# Tuning a nanobody against a Streptomyces protein

The starting design is a 124-residue nanobody, and the prediction cannot settle on how it sits against its target, a Streptomyces protein annotated as sarcoplasmic reticulum histidine-rich calcium-binding protein. Every structure and outcome here is a prediction, with no measured affinity behind it.

Target sequence: MRIRATVAAVTGALALSALAVPAAQADGGFGDTRITKVVVDGDNKVSVGISSPKTITVSVTATDDSGILGAEEFSLEGPDYGYFSTGKPTCKASSSTTSTCTASVLVDPKVDMLSNANAGTWYVSAWIDAKDDDYIWKDKAGSFQFQRASQLTVNASPEPVKKGRTITVTGKLSRANWETLKYAGYTNQSVNLQFRKKDSNTYSTLKTIKSNSTGNLSTTVTASTDGYFRYSFAGTTTTPAINAAGDFVDVQ

Starting nanobody: QVKLEESGGGLVQAGGSLRLSCAASERLPSTYLVAWFRQAPGAEREFVAVIKLRGGKTYYADSVKGRFTISRDNAKVTVYLQMNNLKREDTAVYFCAVKTSNGVLGKEEGYDYWGQGTQVTVSS

This is the structural model for those sequences.
């Protein structure tokens, strides 16, 4: 008689009796558990290229008067339905009240089906349990930038060059395209042309130019003295800052 | 090993409403996500909505925002898709899916368990 309750009846009847109300996406908690710090990869920036897997490491510091028992897997959530869950965190106490819980997740651009629209600001969701059964849940406990890895080149020519003559400085700004798994030119971005004298450690900006429709950079300067030219890109929320290696020009 | 069964599909006039249900064969861990995808004839399967079982956070495809609502019961056995103001372009087979792994929420390849689908037909 108990078996005559069919699997279909269980699914259909239970659904009929329990119309779920959409749960609020709000923080929650009980007691005095608090999250005091969240760090992703040390500097809250993650850069992913087109080939090599990247390990994201998340550290969440929390306090409770009873001490911290543990944490659930952290969630990393970003634009265009971006989502990763870490492994189970390991918590290490720094005092009787305070622990840092750390977990990692592997992001593989060849496997995880990233889109370019996944780049930008991502958030860490965290659930922390205290030893006295207090807890905290924060949907946006911390944030980080999830970025398309950048590349930047420079070439200054001719060299050697006579003082007063024109140097043409070319280059290319590109970033990972996760949909094609190739680097593609990063267009219409402000890039600084910088120079340092041969015997100086300090670059200064000579001018700012825009990358063209294919990510290419080209401008001219007048030769003055021996030194190094480079392009410098300040970055965006979706693409890391980068400096090209200096290119020496011998001015005669 | 998780089995999913969709129900509540059918024929409905444009502007009407339907409520789909997705029943799991067992209680799902709170770290799992449950999504709805749909496939119109001759089209690729496309993302509709997803809910995190922990905390109940939801995400929607732009084409359904404001019209569709995904929800769950507190036992985490049944997930619902309330579809309001239905349009002809909503005609599709609707699939329930469960995500246990990492990856992007809107890509079908990231989902580990799938239901058989339920037909929704929106007539003018």
């Amino acid at each position: 008689m108990r078996i005559r309750a069919t699997v279909a009846a269980v699914t259909g009847a239970l659904a009929l009796s329990a119309l779920a109300v959409p749960a609020a996406q709000a923080d929650g908690g009980f007691g005095d558990t608090r999250i005091t710090k969240v760090v992703v990869d040390g500097d809250n920036k993650v850069s992913v290229g087109i080939s090599s897997p990247k390990t994201i490491t998340v550290s969440v510091t929390a306090t409770d008067d009873s001490g911290i028992l543990g944490a659930e897997e952290f969630s990393l959530e970003g634009p265009d339905y971006g989502y990763f869950s870490t492994g189970k965190p390991t918590c290490k106490a720094s005092s009787s009240t305070t622990s840092t819980c750390t977990a990692s997740v592997l992001v593989d651009p060849k496997v995880d089906m990233l889109s370019n629209a996944n780049a930008g600001t991502w958030y860490v969701s965290a659930w922390i349990d205290a030893k006295d059964d207090d807890y905290i849940w924060k949907d946006k406990a911390g944030s980080f930038q999830f970025q398309r890895a950048s590349q930047l080149t420079v070439n200054a020519s001719p060299e050697p060059v006579k003082k007063g003559r024109t140097i043409t400085v070319t280059g290319k700004l590109s970033r990972a395209n996760w949909e094609t798994l190739k680097y593609a030119g990063y267009t219409n971005q402000s890039v600084n042309l910088q120079f340092r004298k041969k015997d100086s450690n300090t670059y200064s900006t000579l001018k700012t130019i825009k990358s063209n429709s294919t990510g290419n950079l080209s401008t001219t300067v007048t030769a003055s003295t021996d030194g190094y030219f480079r392009y410098s890109f300040a970055g965006t929320t979706t693409t890391p800052a980068i400096n090209a290696a200096g290119d020496f020009v011998d001015v005669q | 090993q998780v089995k999913l069964e969709e129900s509540g599909g059918g024929l409905v006039q444009a502007g009407g409403s339907l409520r789909l249900s997705c029943a799991a064969s067992e209680r799902l861990p709170s770290t799992y996500l449950v999504a709805w995808f749909r496939q119109a004839p001759g089209a690729e399967r496309e993302f509709v909505a997803v809910i995190k079982l922990r905390g109940g956070k939801t995400y929607y495809a732009d084409s359904v925002k404001g019209r569709f609502t995904i929800s769950r019961d507190n036992a985490k056995v049944t997930v619902y898709l309330q579809m309001n103001n239905l349009k002809r372009e909503d005609t599709a087979v609707y699939f329930c899916a469960v995500k246990t792994s990492n990856g992007v929420l809107g890509k079908e390849e990231g989902y580990d368990y799938w239901g058989q689908g339920t037909q929704v037909t929106v007539s003018s």

Residues are numbered sequentially along each chain, not by an antibody scheme. Each trial makes one change to the parent sequence, meaning the best design so far, and is judged against it.

## Trial 1: Gly103 to glutamate

We begin in CDR3 with glutamate in place of Gly103, which has no assignable contacts while the nanobody's position is uncertain. The change is predicted to be harmful and is dropped. The variant has no reliable placement either, so contacts cannot explain the loss, though glutamate does add bulk and charge where there was no side chain.

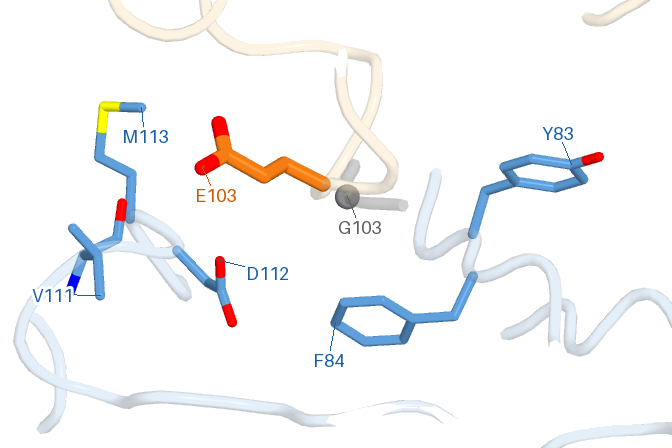
Gly103 to glutamate near target Tyr83, Phe84 and Met113, with the old side chain gray, the new one orange and target residues blue. Here and below, any dashes link polar atoms that lie close in one sampled model; the description keeps to bonds found in a majority of the models.

## Trial 2: Leu33 to aspartate

In CDR1, aspartate goes in place of Leu33, another residue without a known partner. This is predicted to be harmless but brings no gain, so the parent sequence stays. The complex remains undefined, and trading a hydrophobic side chain for an acidic one tells us little yet.

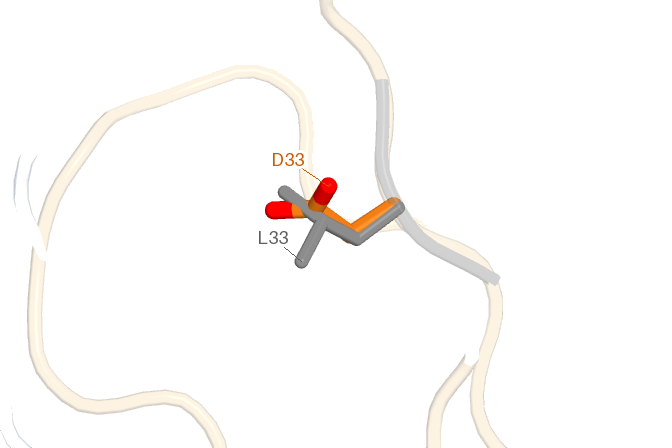
Leu33 to aspartate, with the old binder superposed on the new pose and no target residue near enough to draw.

## Trial 3: Asn102 to aspartate

Back in CDR3, we have aspartate in place of Asn102, whose contacts are likewise unknown. The change is predicted to be harmful, and Asn102 stays. There is still no dependable interface to inspect. Since the two side chains have nearly the same shape, the added charge or the lost amide hydrogen-bond donor may be responsible.

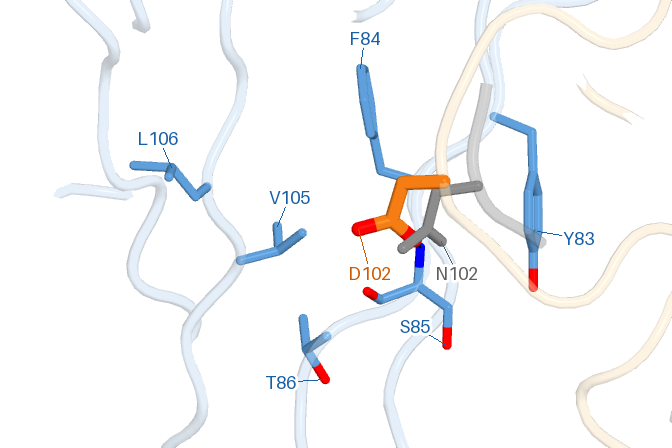
Asn102 to aspartate, shown with target residues including Tyr83, Phe84 and Ser85.

## Trial 4: Leu33 to phenylalanine

Next is phenylalanine in place of Leu33, the CDR1 residue with no established contact. The change is predicted to be helpful and enters the parent sequence. The nanobody now takes up a defined position, with Phe33 resting against Tyr83 on a target strand. An aromatic ring probably offers that tyrosine a broader, flatter surface than leucine or aspartate can.

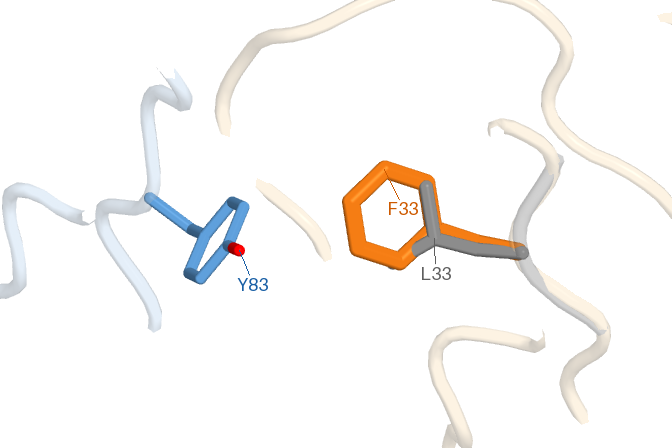
Leu33 to phenylalanine beside target Tyr83, with the old binder superposed on the new pose.

## Trial 5: Leu105 to tryptophan

This trial puts tryptophan in place of Leu105 in CDR3. The leucine lies against target Tyr83, and its main chain hydrogen-bonds to that of target Tyr81. Tryptophan is predicted to be very harmful and is discarded. The nanobody loses its defined position, perhaps because the large indole cannot fit while the two backbones stay close enough to pair.

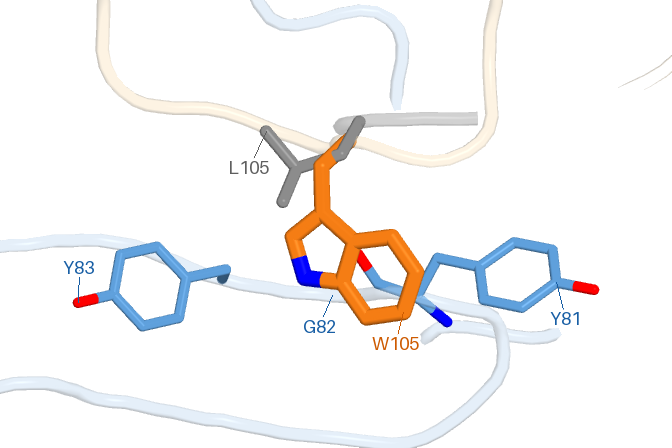
Leu105 to tryptophan, alongside target Tyr81, Gly82 and Tyr83.

## Trial 6: Asn102 to glycine

Here glycine stands in place of Asn102, which in the current parent sequence touches target Phe84 and hydrogen-bonds to the backbone of target Ser85. Removing the side chain is predicted to be harmful, so it is retained. With glycine, the placement becomes uncertain. Taken with the aspartate result, this suggests a need for a neutral amide that can both cover the ring and donate a hydrogen bond.

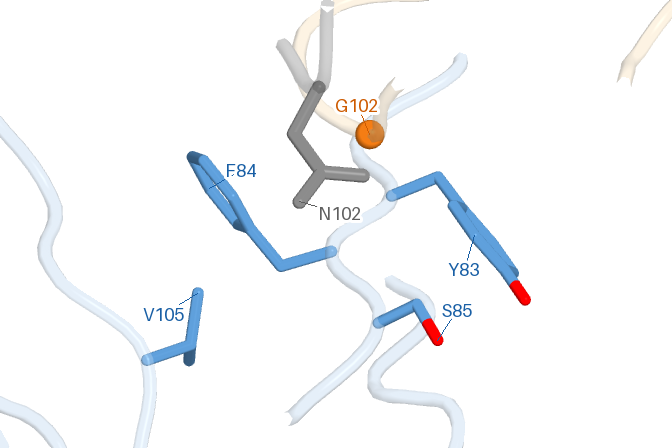
Asn102 to glycine, with target Tyr83, Phe84, Ser85 and Val105.

## Trial 7: Gly103 to asparagine

One residue along, we try asparagine in place of Gly103, whose backbone hydrogen-bonds to the backbone of target Tyr83. The change is predicted to be strongly harmful, and the glycine stays. No trustworthy arrangement of the complex survives. Since neutral asparagine and charged glutamate both do worse, the likely problem is steric: CDR3 runs close to the target strand here and may need glycine's small size or its backbone freedom.

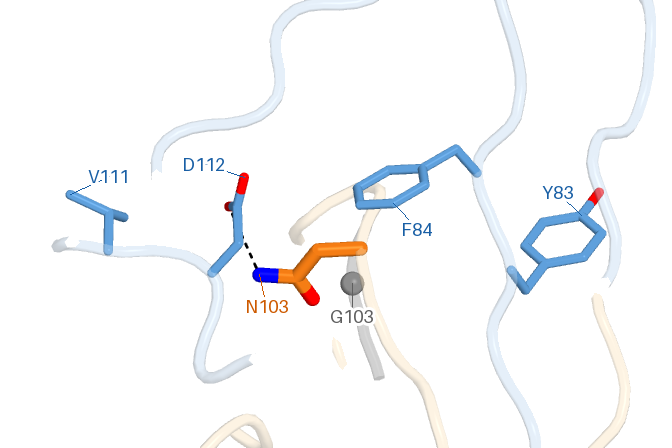
Gly103 to asparagine, near target Tyr83, Phe84, Val111 and Asp112.

## Trial 8: Phe33 to tyrosine

Now tyrosine goes in place of Phe33, the CDR1 ring that meets target Tyr83. Adding this one hydroxyl is predicted to be harmful, and phenylalanine is kept. The nanobody again has no settled position. Being aromatic is apparently not enough; the hydroxyl may be crowded, or buried without a hydrogen-bond partner.

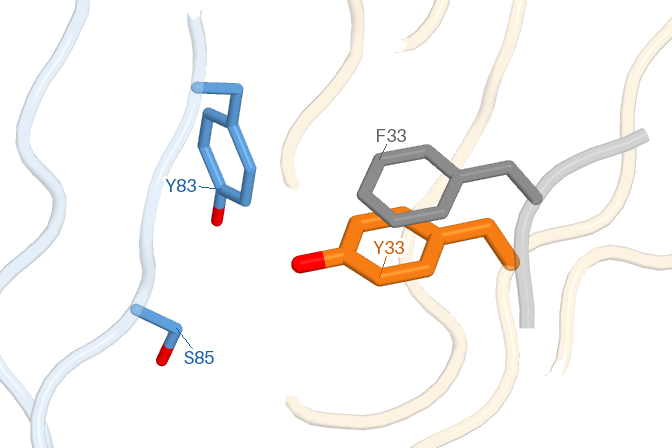
Phe33 to tyrosine, beside target Tyr83 and Ser85.

## Trial 9: Lys107 to leucine

Farther along CDR3 comes leucine in place of Lys107. The lysine hydrogen-bonds to the backbone of target Met113 and Leu114 and lies against Met113 and Ser115, all in one loop. Leucine is predicted to be very harmful and is not adopted. The complex can no longer be placed with confidence. Lysine probably suits this loop because its aliphatic stem makes nonpolar contact while its amino group reaches backbone carbonyls, which leucine's side chain cannot bond to.

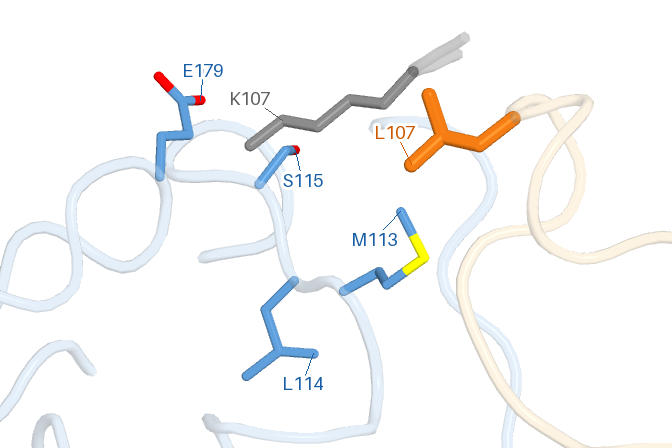
Lys107 to leucine, with target Met113, Leu114, Ser115 and Glu179.

## Trial 10: Gly106 to alanine

The neighbouring CDR3 position receives alanine in place of Gly106, which only grazes target Tyr81. This is predicted to be very helpful, and it joins Phe33 in the parent sequence.

Ala106 now sits against Tyr81, and contacts appear in and beside CDR2: the nanobody's Lys57 meets target Glu77, its Tyr59 meets Tyr81, and its Tyr60 forms a backbone hydrogen bond with Tyr81. The methyl group may fill a small gap and stiffen CDR3, letting the rest of the binding face seat more closely.

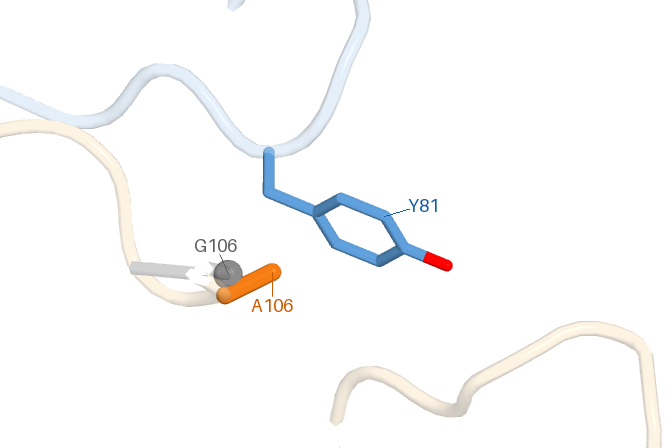
Gly106 to alanine, next to target Tyr81.

## Trial 11: Lys57 to isoleucine

In CDR2, isoleucine goes in place of Lys57, which lies along target Glu77 and forms salt bridges with Glu77 and Asp139. The change is predicted to be severely harmful, so the lysine remains. The nanobody shifts on the target, and Ile57 merely brushes target Tyr83. A short, branched hydrocarbon cannot pair with the carboxylates, and those salt bridges probably help fix the nanobody's orientation.

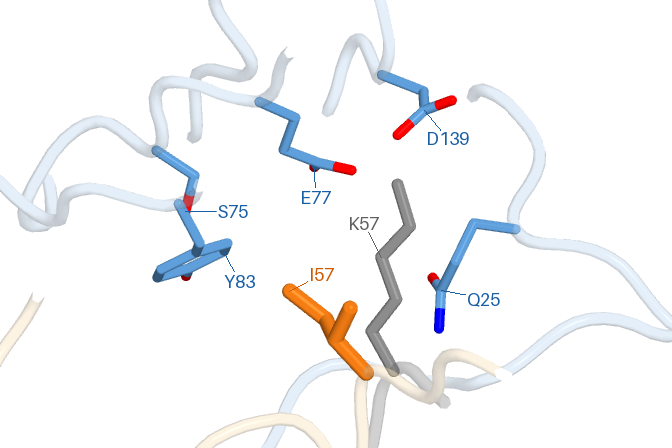
Lys57 to isoleucine, shown with target residues including Glu77, Tyr83 and Asp139.

## Trial 12: Lys107 to leucine with Ala106 present

Leucine in place of Lys107 comes up again, now in the parent sequence that carries Ala106. Here the lysine rests on target Met113 and hydrogen-bonds to its backbone. Once more the change is predicted to be very harmful and is set aside.

Leu107 still touches Met113, but the hydrogen bond is gone. Packing is also lost between the nanobody's Lys57 and target Glu77, its Tyr59 and target Tyr81, and its Val104 and target Leu114. Nonpolar contact alone seems insufficient, and the lysine's polar anchor may steady distant parts of the interface.

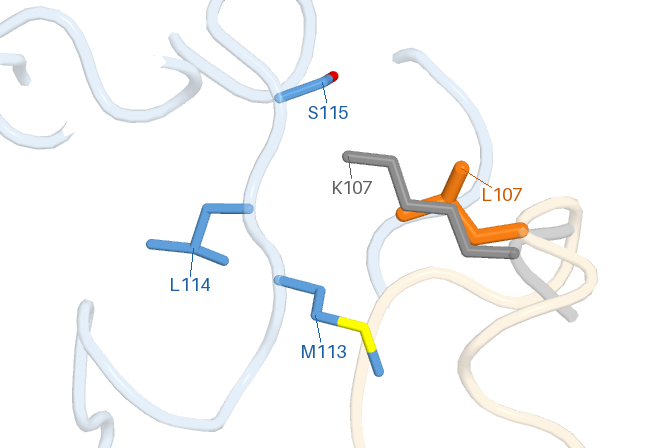
Lys107 to leucine in the Ala106 background, with target Met113, Leu114 and Ser115.

## Trial 13: Gly55 to histidine

This trial puts histidine in place of Gly55, a CDR2 residue with no persistent target contact. Histidine is predicted to be helpful and is carried forward. His55 hydrogen-bonds to target Glu72 and leans against target Trp127. The imidazole likely suits this spot because it offers both a donor for the carboxylate and a flat face for the indole.

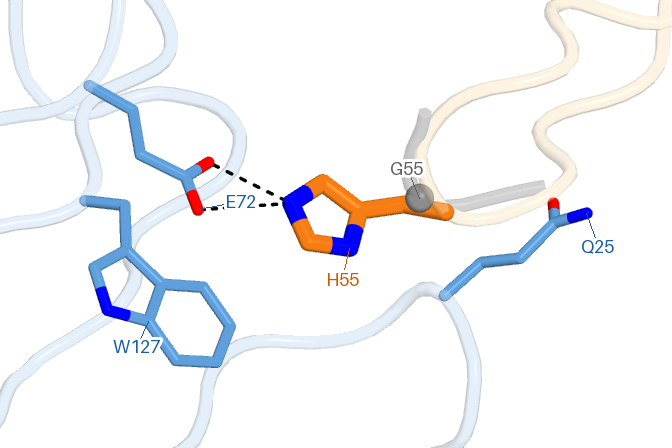
Gly55 to histidine, with target Gln25, Glu72 and Trp127.

## Trial 14: His55 to asparagine

At the same position we try asparagine in place of His55, the partner of target Glu72 and Trp127. The swap is predicted to be harmful, and histidine stays. Asn55 makes only glancing contact with target Ala24, Ser75 and Tyr83, and the nanobody's Tyr59 loses its packing against target Glu77. Asparagine can donate hydrogen bonds too, so histidine's advantage probably lies in its reach and its ring.

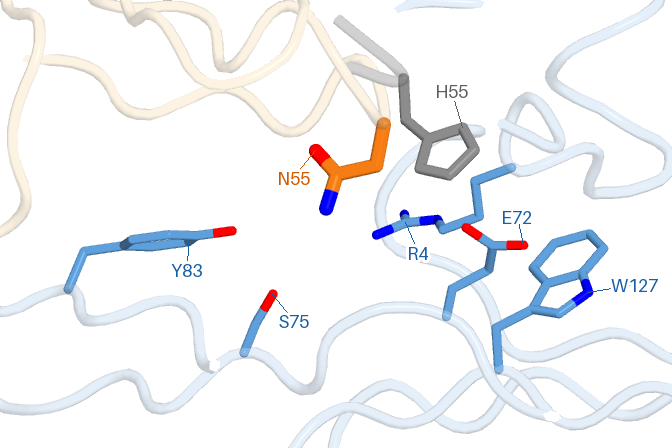
His55 to asparagine, shown with target residues including Glu72, Ser75, Tyr83 and Trp127.

## What this target wants from a binder

The best design carries phenylalanine in place of Leu33, histidine in place of Gly55 and alanine in place of Gly106. It is predicted to bind far better than the starting design, with a confidently modelled interface.

Final nanobody: QVKLEESGGGLVQAGGSLRLSCAASERLPSTYFVAWFRQAPGAEREFVAVIKLRHGKTYYADSVKGRFTISRDNAKVTVYLQMNNLKREDTAVYFCAVKTSNGVLAKEEGYDYWGQGTQVTVSS

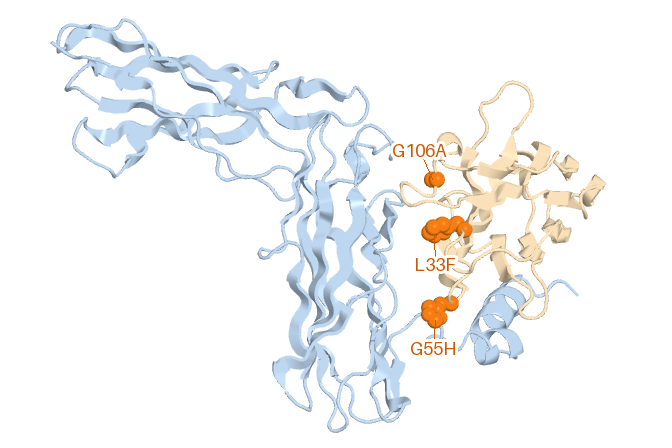
The final complex, with the target pale blue, the binder pale orange and the side chains that differ from the start as orange spheres.

The predictions favor a binder built around target Tyr81 and Tyr83. In the nanobody, Gly103 and Leu105 pair their backbones with these residues, while Phe33, Phe47, Tyr59, Val104 and Ala106 surround the rings. Close fit appears to matter most: phenylalanine at 33, a neutral amide at 102, glycine at 103, leucine at 105 and a small methyl group at 106.

Around that core, the models favor basic or hydrogen-donating side chains. The nanobody's Lys57 serves target Glu77 and Asp139, His55 bridges target Glu72 and Trp127, and Lys107 holds the target's Met113 loop. Its Arg54 also forms a salt bridge with target Glu73, although no trial tests that pairing.

The predictions argue against acidic residues at binder positions 102 and 103, extra bulk at 103 or 105, a ring hydroxyl at 33, trimming the side chains at 55 or 102, and hydrophobic replacements for Lys57 or Lys107.